# A minibinder at the strands and proline-rich loop of an HxlR family regulator

An arginine stood out on a β-strand of the target, an HxlR family transcriptional regulator from Chitinophaga, offering both a positive charge and hydrogen-bonding groups. Beside it lay valines, a proline-rich loop and helices bearing further charged residues. The binder was a helical protein of 90 residues.

Target sequence: MRKENSTNALNAQELYETCGMAIALRILGGRWKPGIIWNLAQGRIRYGQLKALIPNISERMLIQQLKELEKYGFVERFVFPEVPPRVEYALTEEGKTLIPIVQALAAWGDSQRDKIKLPV

Starting binder sequence: SEEEEANERAWEEYKEIVEELQRIARRLMSRKDVRGLPRVQKFAEDVRGTAEFYRTNSAAMFTSEEIAALGRVAREFLAEARALEAELNQ

In silico complex, binder last:
């Protein structure tokens, strides 16, 4: 006879996984995506300029993060077949809805800079 | 898929053009009589930028139309590079 999984426990897990915070963390979680969005808030930017604005990200990692944001529909890519070729990125209209969110995160982080000692 | 395979082949063709451009740039930059010319310096700079572009991208990032456009521009650049080298060999 089985009694282990209470209806409340399973319902709570399902509710958490679909809640707005859990969704936001799946989209924006990790070290890189909020900073990428924050830098794109100023408008369309060349790939190399974006890389320079995010210290310590490898080229491979930046490309992977941008691909994921493009797949989610928040970032769009523009290819200019010139010499040398260039690629630019911008937020989509849906991606722009993230701007006030990442700006608030950055502002809050700035307010904590001298109060919290972060591990190296 | 057949489209993915075609894109990979087109990207490989693009790479081959970039490698030939790099060979021409290396030849011109090794020649003391021409490497200081602004035209040769600009050409070498453009080749470095083009090579960096292909190193930081992959076929999966582009549609077939985008790869075709990149290829057309690269072939034109290669023809210009060959003409430049031929002119400097006169």
């Amino acid at each position: 006879m089985r009694k282990e999984n209470s209806t409340n426990a399973l319902n709570a897990q399902e509710l958490y996984e679909t809640c707005g915070m859990a969704i936001a963390l799946r989209i924006l979680g990790g070290r890189w995506k909020p900073g990428i969005i924050w830098n794109l808030a100023q408008g369309r930017i060349r790939y190399g300029q974006l890389k320079a604005l995010i210290p310590n990200i490898s080229e491979r990692m930046l490309i992977q993060q941008l691909k994921e944001l493009e797949k989610y529909g928040f970032v769009e890519r523009f290819v200019f077949p010139e010499v040398p070729p260039r690629v630019e990125y911008a937020l989509t209209e849906e991606g722009k809805t993230l701007i006030p969110i990442v700006q608030a995160l950055a502002a809050w982080g700035d307010s904590q800079r001298d109060k919290i000692k972060l591990p190296v | 898929s057949e489209e993915e395979e075609a894109n990979e082949r087109a990207w490989e063709e693009y790479k081959e053009i970039v490698e030939e451009l790099q060979r021409i740039a290396r030849r011109l930059m090794s020649r003391k009589d021409v490497r200081g010319l602004p035209r040769v310096q600009k050409f070498a700079e453009d080749v470095r930028g083009t090579a960096e572009f292909y190193r930081t991208n992959s076929a999966a990032m582009f549609t077939s139309e985008e790869i075709a456009a990149l290829g057309r521009v690269a072939r034109e650049f290669l023809a210009e590079a060959r003409a430049l080298e031929a002119e400097l060999n006169q």

That arginine, target Arg77, began in a salt bridge with binder Glu66, while the binder's second and third helices rested against target Pro81, Val83 and Pro85. Each mutant was made from the best design so far, called the template, and compared with it. Every structure, and every gain, loss or tie in binding, was computed rather than measured.

## Thr50Ile + Phe53Ile + Val73Arg

The affinity of the Thr50Ile + Phe53Ile + Val73Arg mutant was estimated to be far lower than the template's. Binder Thr50 and Phe53, on helix 2, had lain against target Pro85, with Phe53 also reaching Val87. Binder Val73, on helix 3, had met target Pro81 and Glu82. The mutant could not be placed reliably, so the damage could not be traced to one swap.

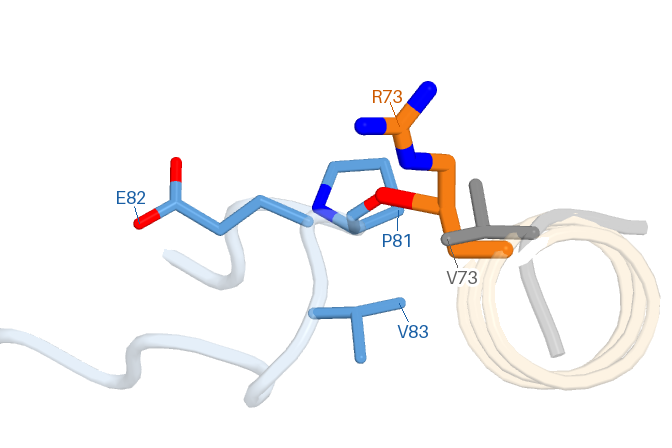
Val73Arg near target Pro81, Glu82 and Val83, with the old side chain gray, the new one orange and target residues blue. Only one of the repeated predictions is pictured each time, with dashes for its possible hydrogen bonds; the text follows the consensus of the predictions, so the two can differ.

## Leu37Glu + Ser58Pro + Phe62Pro

Leu37Glu + Ser58Pro + Phe62Pro left predicted binding about level with the template. Binder position 37 stayed off the interface. Loop residue Phe62 had covered target Arg77 and Val79, whereas proline only grazed Arg77. However, binder Pro58 now leaned on that arginine and Ala60 gained a backbone hydrogen bond to it, which may have compensated. The template was kept.

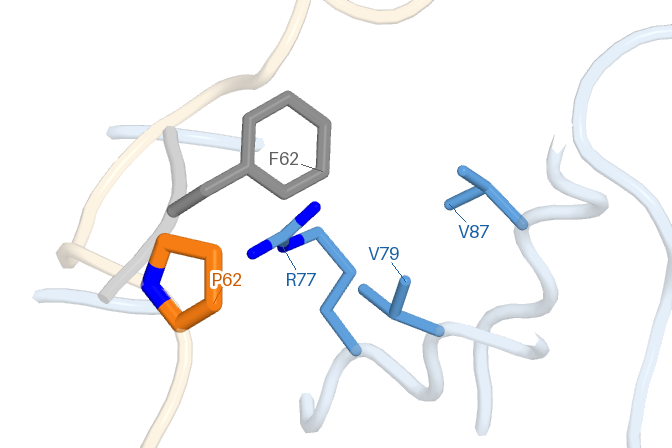
Phe62Pro beside target Arg77, Val79 and Val87.

## Ala59Gln + Met61Val

With Ala59Gln + Met61Val applied, binding was predicted to improve, and this mutant became the template. Both swaps lay in the binder loop between helices 2 and 3. Gln59 brushed target Lys67, where alanine had made no lasting contact, and Val61 kept the backbone hydrogen bond to target Arg77. A β-branched valine might have steadied the loop, but the contacts explained little of the gain.

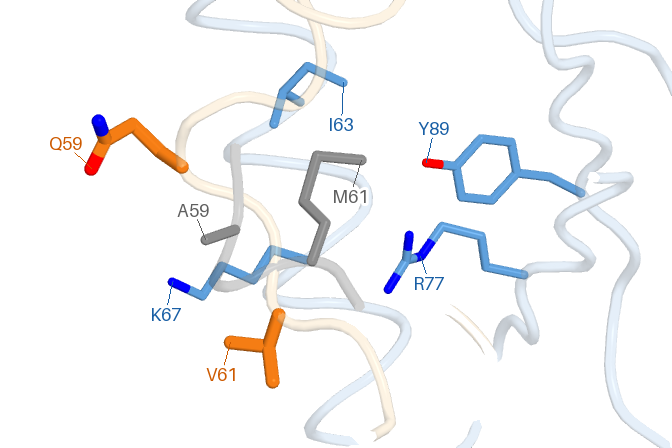
Met61Val and Ala59Gln with target Ile63, Lys67, Arg77 and Tyr89.

## Thr50Arg + Phe53Tyr + Phe62Met

The Thr50Arg + Phe53Tyr + Phe62Met form performed far worse than the template in the prediction, and had no dependable binding pose. Binder Thr50, Phe53 and Phe62 had between them covered target Pro85, Val87, Val79 and Arg77. Bringing a charge and a hydroxyl to the nonpolar surface around Pro85 was a plausible cause, since polar groups are costly to bury without partners.

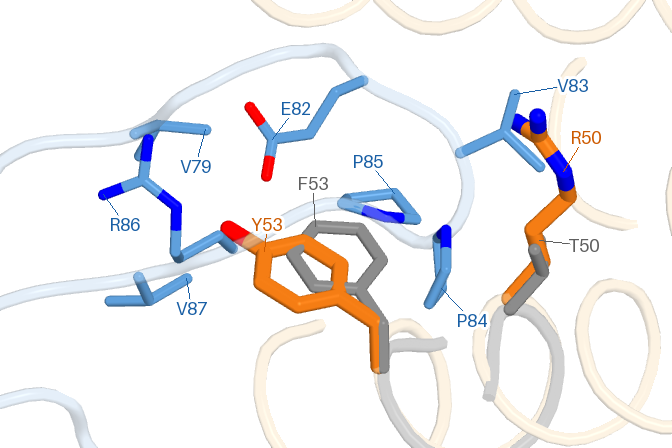
Phe53Tyr and Thr50Arg laid onto the template's pose, near target Val79 and the stretch from Glu82 to Val87.

## Ala6Glu + Asn57Phe + Val73Ala

The binder bearing Ala6Glu + Asn57Phe + Val73Ala was predicted to engage the target more tightly, and became the template. Binder position 6 made no steady contact. In the loop, Asn57 had only skimmed target Arg77 and Val87, but phenylalanine settled against Tyr47, Ile63 and Val87, a hydrophobic patch well suited to an aromatic ring. Binder Ala73 kept target Pro81 and let go of Glu82, while binder Thr56 gained a hydrogen bond to target Glu59. The ring seemed the likeliest contributor, though it was not tested alone.

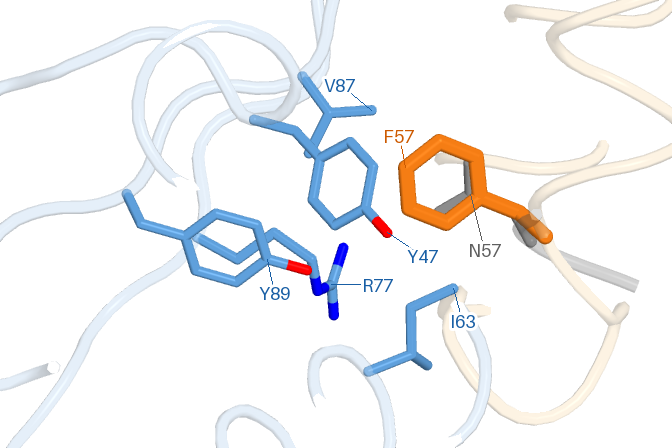
Asn57Phe among target Tyr47, Ile63, Arg77, Val87 and Tyr89.

## Tyr14Asp + Asp46Glu + Phe62Arg

The affinity of the Tyr14Asp + Asp46Glu + Phe62Arg mutant was estimated to be lower than the template's. Binder position 14 lost a faint contact with target Pro85, and Glu46 met target Val83 as aspartate had. Binder Phe62, which by now covered target Val79 and Val87, gave way to an arginine that merely brushed target Arg77. Trading nonpolar cover for a positive charge near another probably hurt.

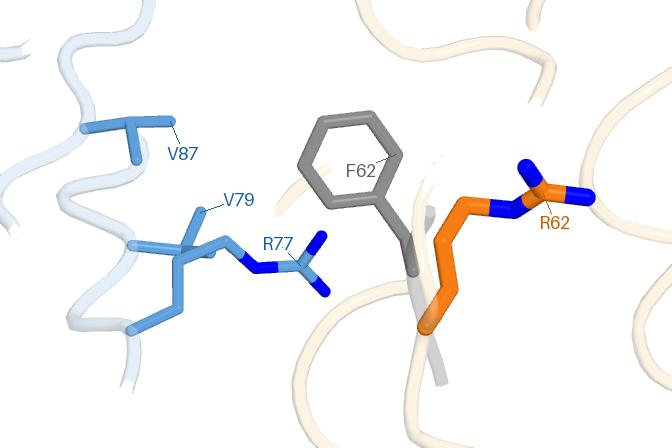
Phe62Arg near target Arg77, Val79 and Val87.

## Phe53Leu + Ala60Arg + Ala73Leu

Phe53Leu + Ala60Arg + Ala73Leu sent predicted binding far below the template's. Binder Leu53 still reached target Pro85 but lost Val87, and binder Arg60, like the alanine before it, lightly touched target Lys67, now with a like charge. Binder Leu73 spread from target Pro81 onto Glu82, Val83 and Pro85. Those extra contacts may have reflected crowding rather than a better fit.

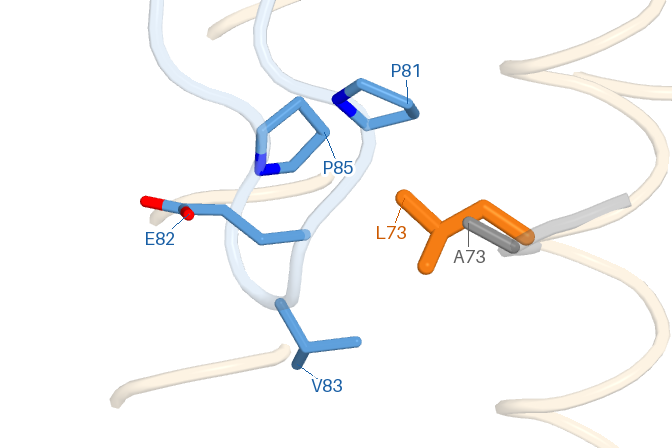
Ala73Leu against target Pro81, Glu82, Val83 and Pro85.

## Ser1Asn + Glu2Asp

With Ser1Asn + Glu2Asp applied, predicted binding was essentially maintained. Both positions lay at the binder's amino terminus, without steady target contact before or after. The template was unchanged.

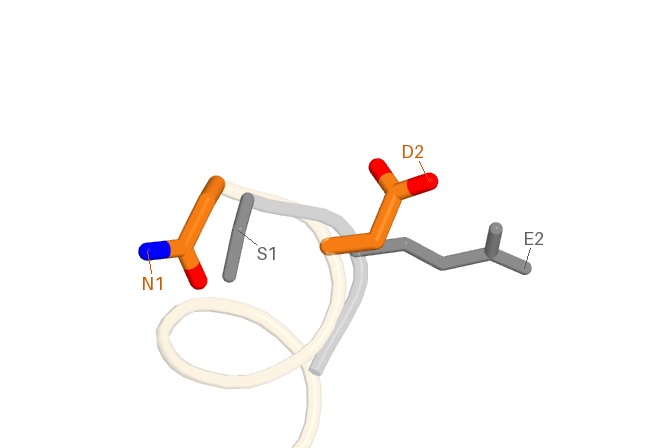
Ser1Asn and Glu2Asp, with no target residue close enough to be drawn.

## Gly49Trp + Glu66Leu + Phe77Asn

The Gly49Trp + Glu66Leu + Phe77Asn form was computed to perform worse than the template. On binder helix 2, Trp49 pressed against target Pro84, which glycine had hardly reached. On helix 3, Asn77 still met target Val83, and Leu66 lay against target Val79 and Pro81 but could not form the salt bridge to Arg77. Binder Asp46 and Phe62 also lost contact with target Val83 and Val79, respectively. The new nonpolar contacts apparently did not repay these losses.

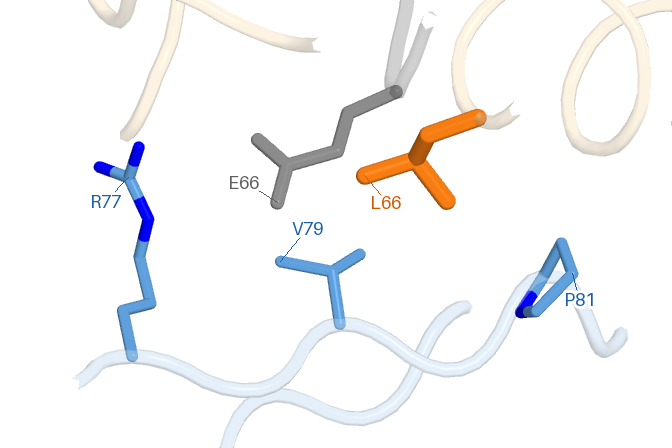
Glu66Leu with target Arg77, Val79 and Pro81.

## Phe53Leu + Ala60Trp + Phe77Leu

The binder bearing Phe53Leu + Ala60Trp + Phe77Leu was predicted to engage the target far less tightly than the template. Binder Trp60 gained contact with target Ile63 and a backbone hydrogen bond to Lys67, and binder Leu77 stayed on target Val83. Yet Leu53 again fell short of target Val87, and binder Ala73 parted from target Pro81. The recurrence suggested that leucine could not replace the broad ring at position 53.

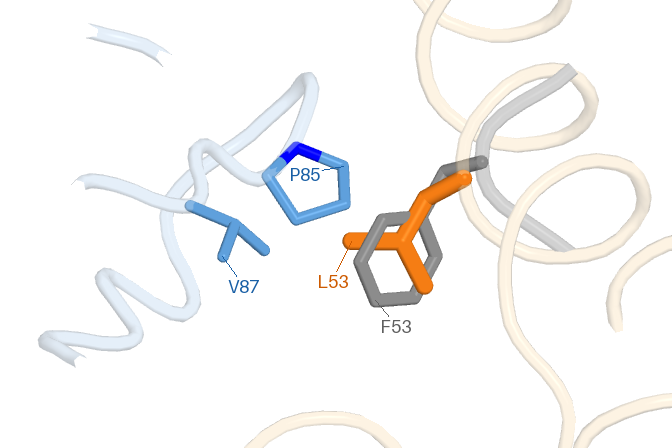
Phe53Leu beside target Pro85 and Val87.

## Phe57Lys + Glu66Asn + Phe77Leu

The affinity of the Phe57Lys + Glu66Asn + Phe77Leu mutant was estimated to be far below the template's, and its placement was uncertain. The swaps removed the binder's rings from the target's Tyr47 patch and from Val83, along with the charge that paired with target Arg77. Losing several anchors at once was probably too much.

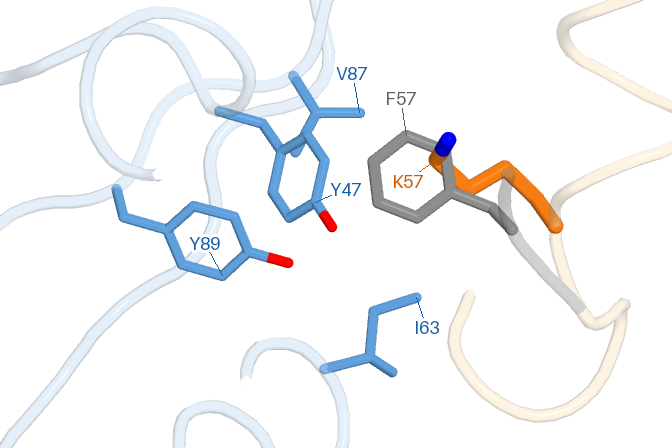
Phe57Lys near target Tyr47, Ile63, Val87 and Tyr89.

## Tyr14Asp + Gly49Tyr + Ala69Phe

Tyr14Asp + Gly49Tyr + Ala69Phe lowered predicted binding relative to the template. Binder position 14 again lost its light touch on target Pro85. Binder Tyr49 rested on target Pro84, and Phe69, on helix 3, met target Pro81 just as alanine had. Rings often stack well on proline, but these may have been too bulky for the space; the contacts did not settle the cause.

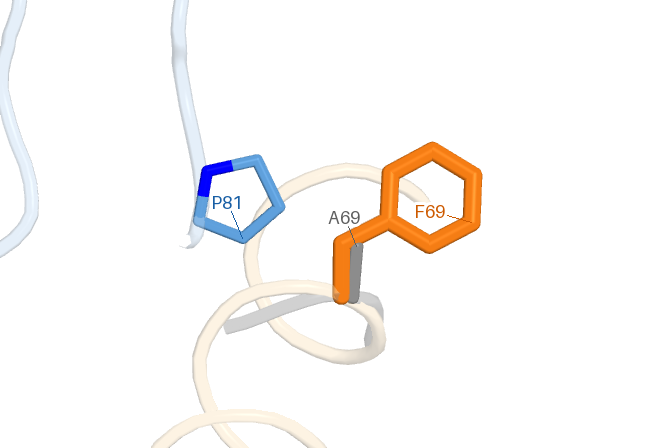
Ala69Phe against target Pro81.

## Phe53Asn + Ala73Leu

With Phe53Asn + Ala73Leu applied, predicted binding was greatly reduced, and no trustworthy pose emerged. A small polar amide replaced the binder's ring over target Pro85 and Val87, while a larger side chain replaced the methyl group facing target Pro81. Either could have spoiled the fit around the proline-rich loop.

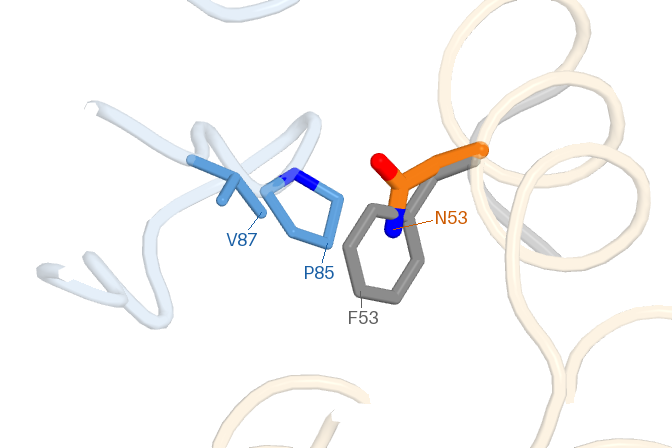
Phe53Asn laid onto the template's pose, beside target Pro85 and Val87.

## Gly49Lys + Glu66Asp

The Gly49Lys + Glu66Asp form performed worse than the template in the model. Binder Asp66 preserved both the salt bridge to target Arg77 and the contact with Val79, and Lys49 reached target Pro84. Neither showed an obvious defect. The shorter acid may have strained the ion pair, or position 49 may have lacked room, since tryptophan and tyrosine there had also accompanied declines.

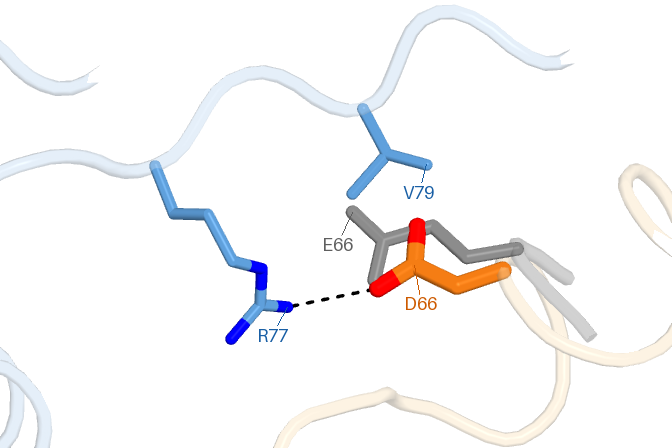
Glu66Asp with target Arg77 and Val79.

## Gly36Lys + Ala60Asp + Ala74Leu

The binder bearing Gly36Lys + Ala60Asp + Ala74Leu was predicted to engage the target more tightly, and became the template. In the binder loop, Asp60 turned alanine's glancing contact with target Lys67 into a salt bridge, although Val61 no longer rested against target Arg77. Charge pairing offered the simplest explanation. Binder positions 36 and 74 stayed clear of the target, but could have acted through the fold.

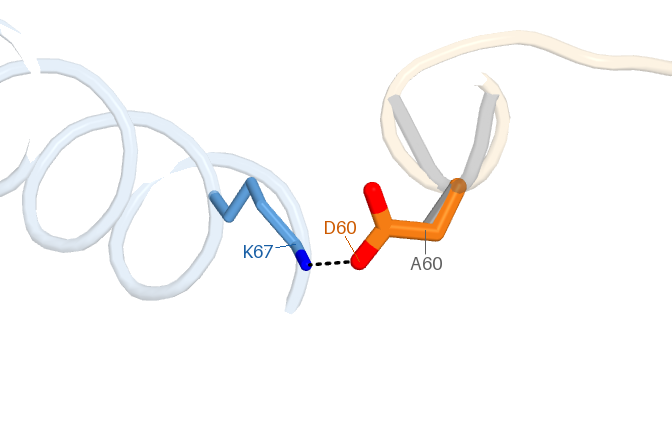
Ala60Asp facing target Lys67.

## Asp46Met + Phe62Lys

The affinity of the Asp46Met + Phe62Lys mutant was estimated to be far lower than the template's. Binder Met46 added target Pro84 to the existing Val83 contact, but Lys62 abandoned target Val79 and Val87 and only grazed Arg77. That arginine lost both its hydrogen bond to the binder's Val61 backbone and its salt bridge to binder Glu66. A positive charge at position 62 seemed unwelcome, whereas uncharged proline had been tolerated in an earlier template.

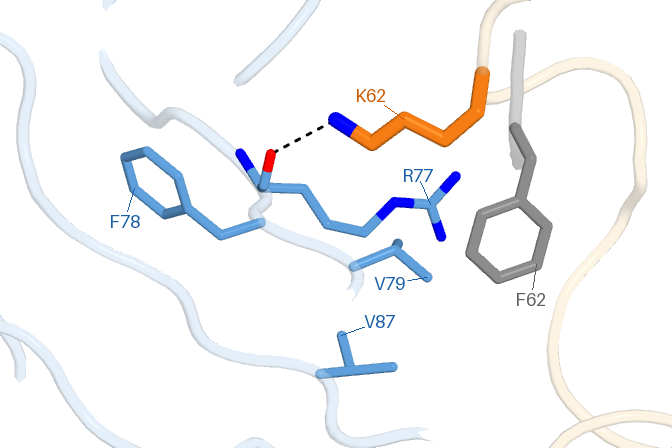
Phe62Lys near target Arg77, Phe78, Val79 and Val87.

## Glu52Asn + Glu66Phe + Phe77Met

Glu52Asn + Glu66Phe + Phe77Met brought predicted binding far below the template's. Binder Asn52 removed a like-charge approach to target Glu59, and Met77 stayed on target Val83. Binder Phe66 lay across target Val79, Phe80 and Pro81 but forfeited the salt bridge to Arg77, while binder Phe62, Leu70 and Ala73 each lost a contact. Any electrostatic relief was apparently outweighed by the lost ion pair and disturbed packing.

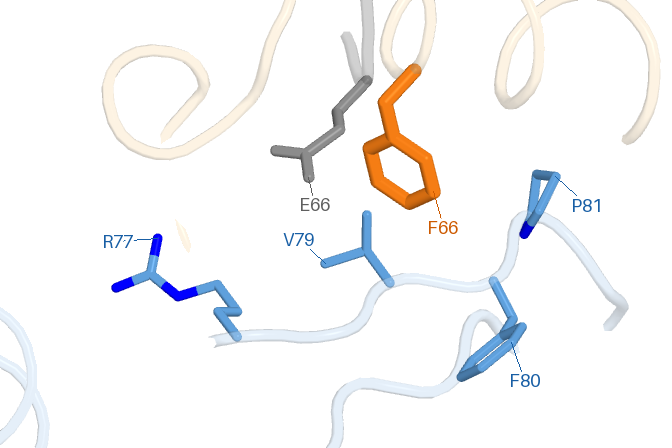
Glu66Phe with target Arg77, Val79, Phe80 and Pro81.

## Thr50His + Thr56Leu + Ala73Phe

With Thr50His + Thr56Leu + Ala73Phe applied, predicted binding was sharply reduced. Binder His50 extended from target Pro85 to Val83 and Pro84, and Phe73 added target Glu82 to Pro81. At the end of binder helix 2, Leu56 kept target Tyr47 and reached Ile63, but lacked the hydroxyl to hydrogen-bond with Glu59. Larger side chains touched more of the target, yet probably crowded it and left that carboxylate less well satisfied.

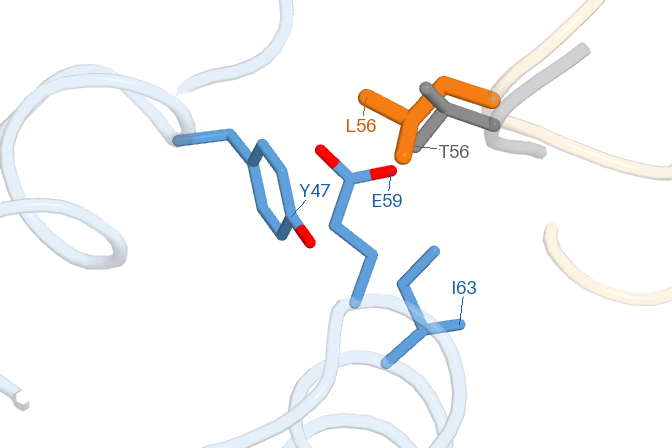
Thr56Leu among target Tyr47, Glu59 and Ile63.

## The final design and the preferences of the site

The best design carried Ala6Glu + Gly36Lys + Asn57Phe + Ala59Gln + Ala60Asp + Met61Val + Val73Ala + Ala74Leu. It was predicted to bind far better than the starting design, with a confidently modelled interface.

Final binder sequence: SEEEEENERAWEEYKEIVEELQRIARRLMSRKDVRKLPRVQKFAEDVRGTAEFYRTFSQDVFTSEEIAALGRALREFLAEARALEAELNQ

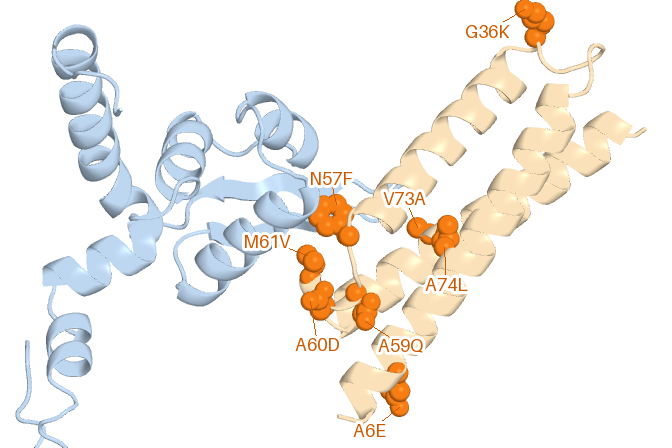
The final complex, with the target pale blue, the binder pale orange and the side chains that differ from the start as orange spheres.

The predictions favored three phenylalanines on the target's nonpolar surface: binder Phe53 over Pro85 and Val87, Phe57 against Tyr47, Ile63 and Val87, and Phe62 over Val79 and Val87. Every mutant that replaced Phe53 fared far worse, although each carried other swaps too. Around this core, they favored complementary polar groups: binder Glu66 and the Val61 backbone for target Arg77, Asp60 for target Lys67, and Thr56 and Arg55 for target Glu59.

Along the target's proline-rich loop, the predictions favored keeping binder Leu70 and Phe77 as hydrophobic contacts, with small residues at Gly49, Thr50, Ala69 and Ala73. The changes to avoid appeared to be added bulk at those small positions, positive charge at binder positions 60 and 62, and hydrophobic contact bought at the cost of a salt bridge or hydrogen bond.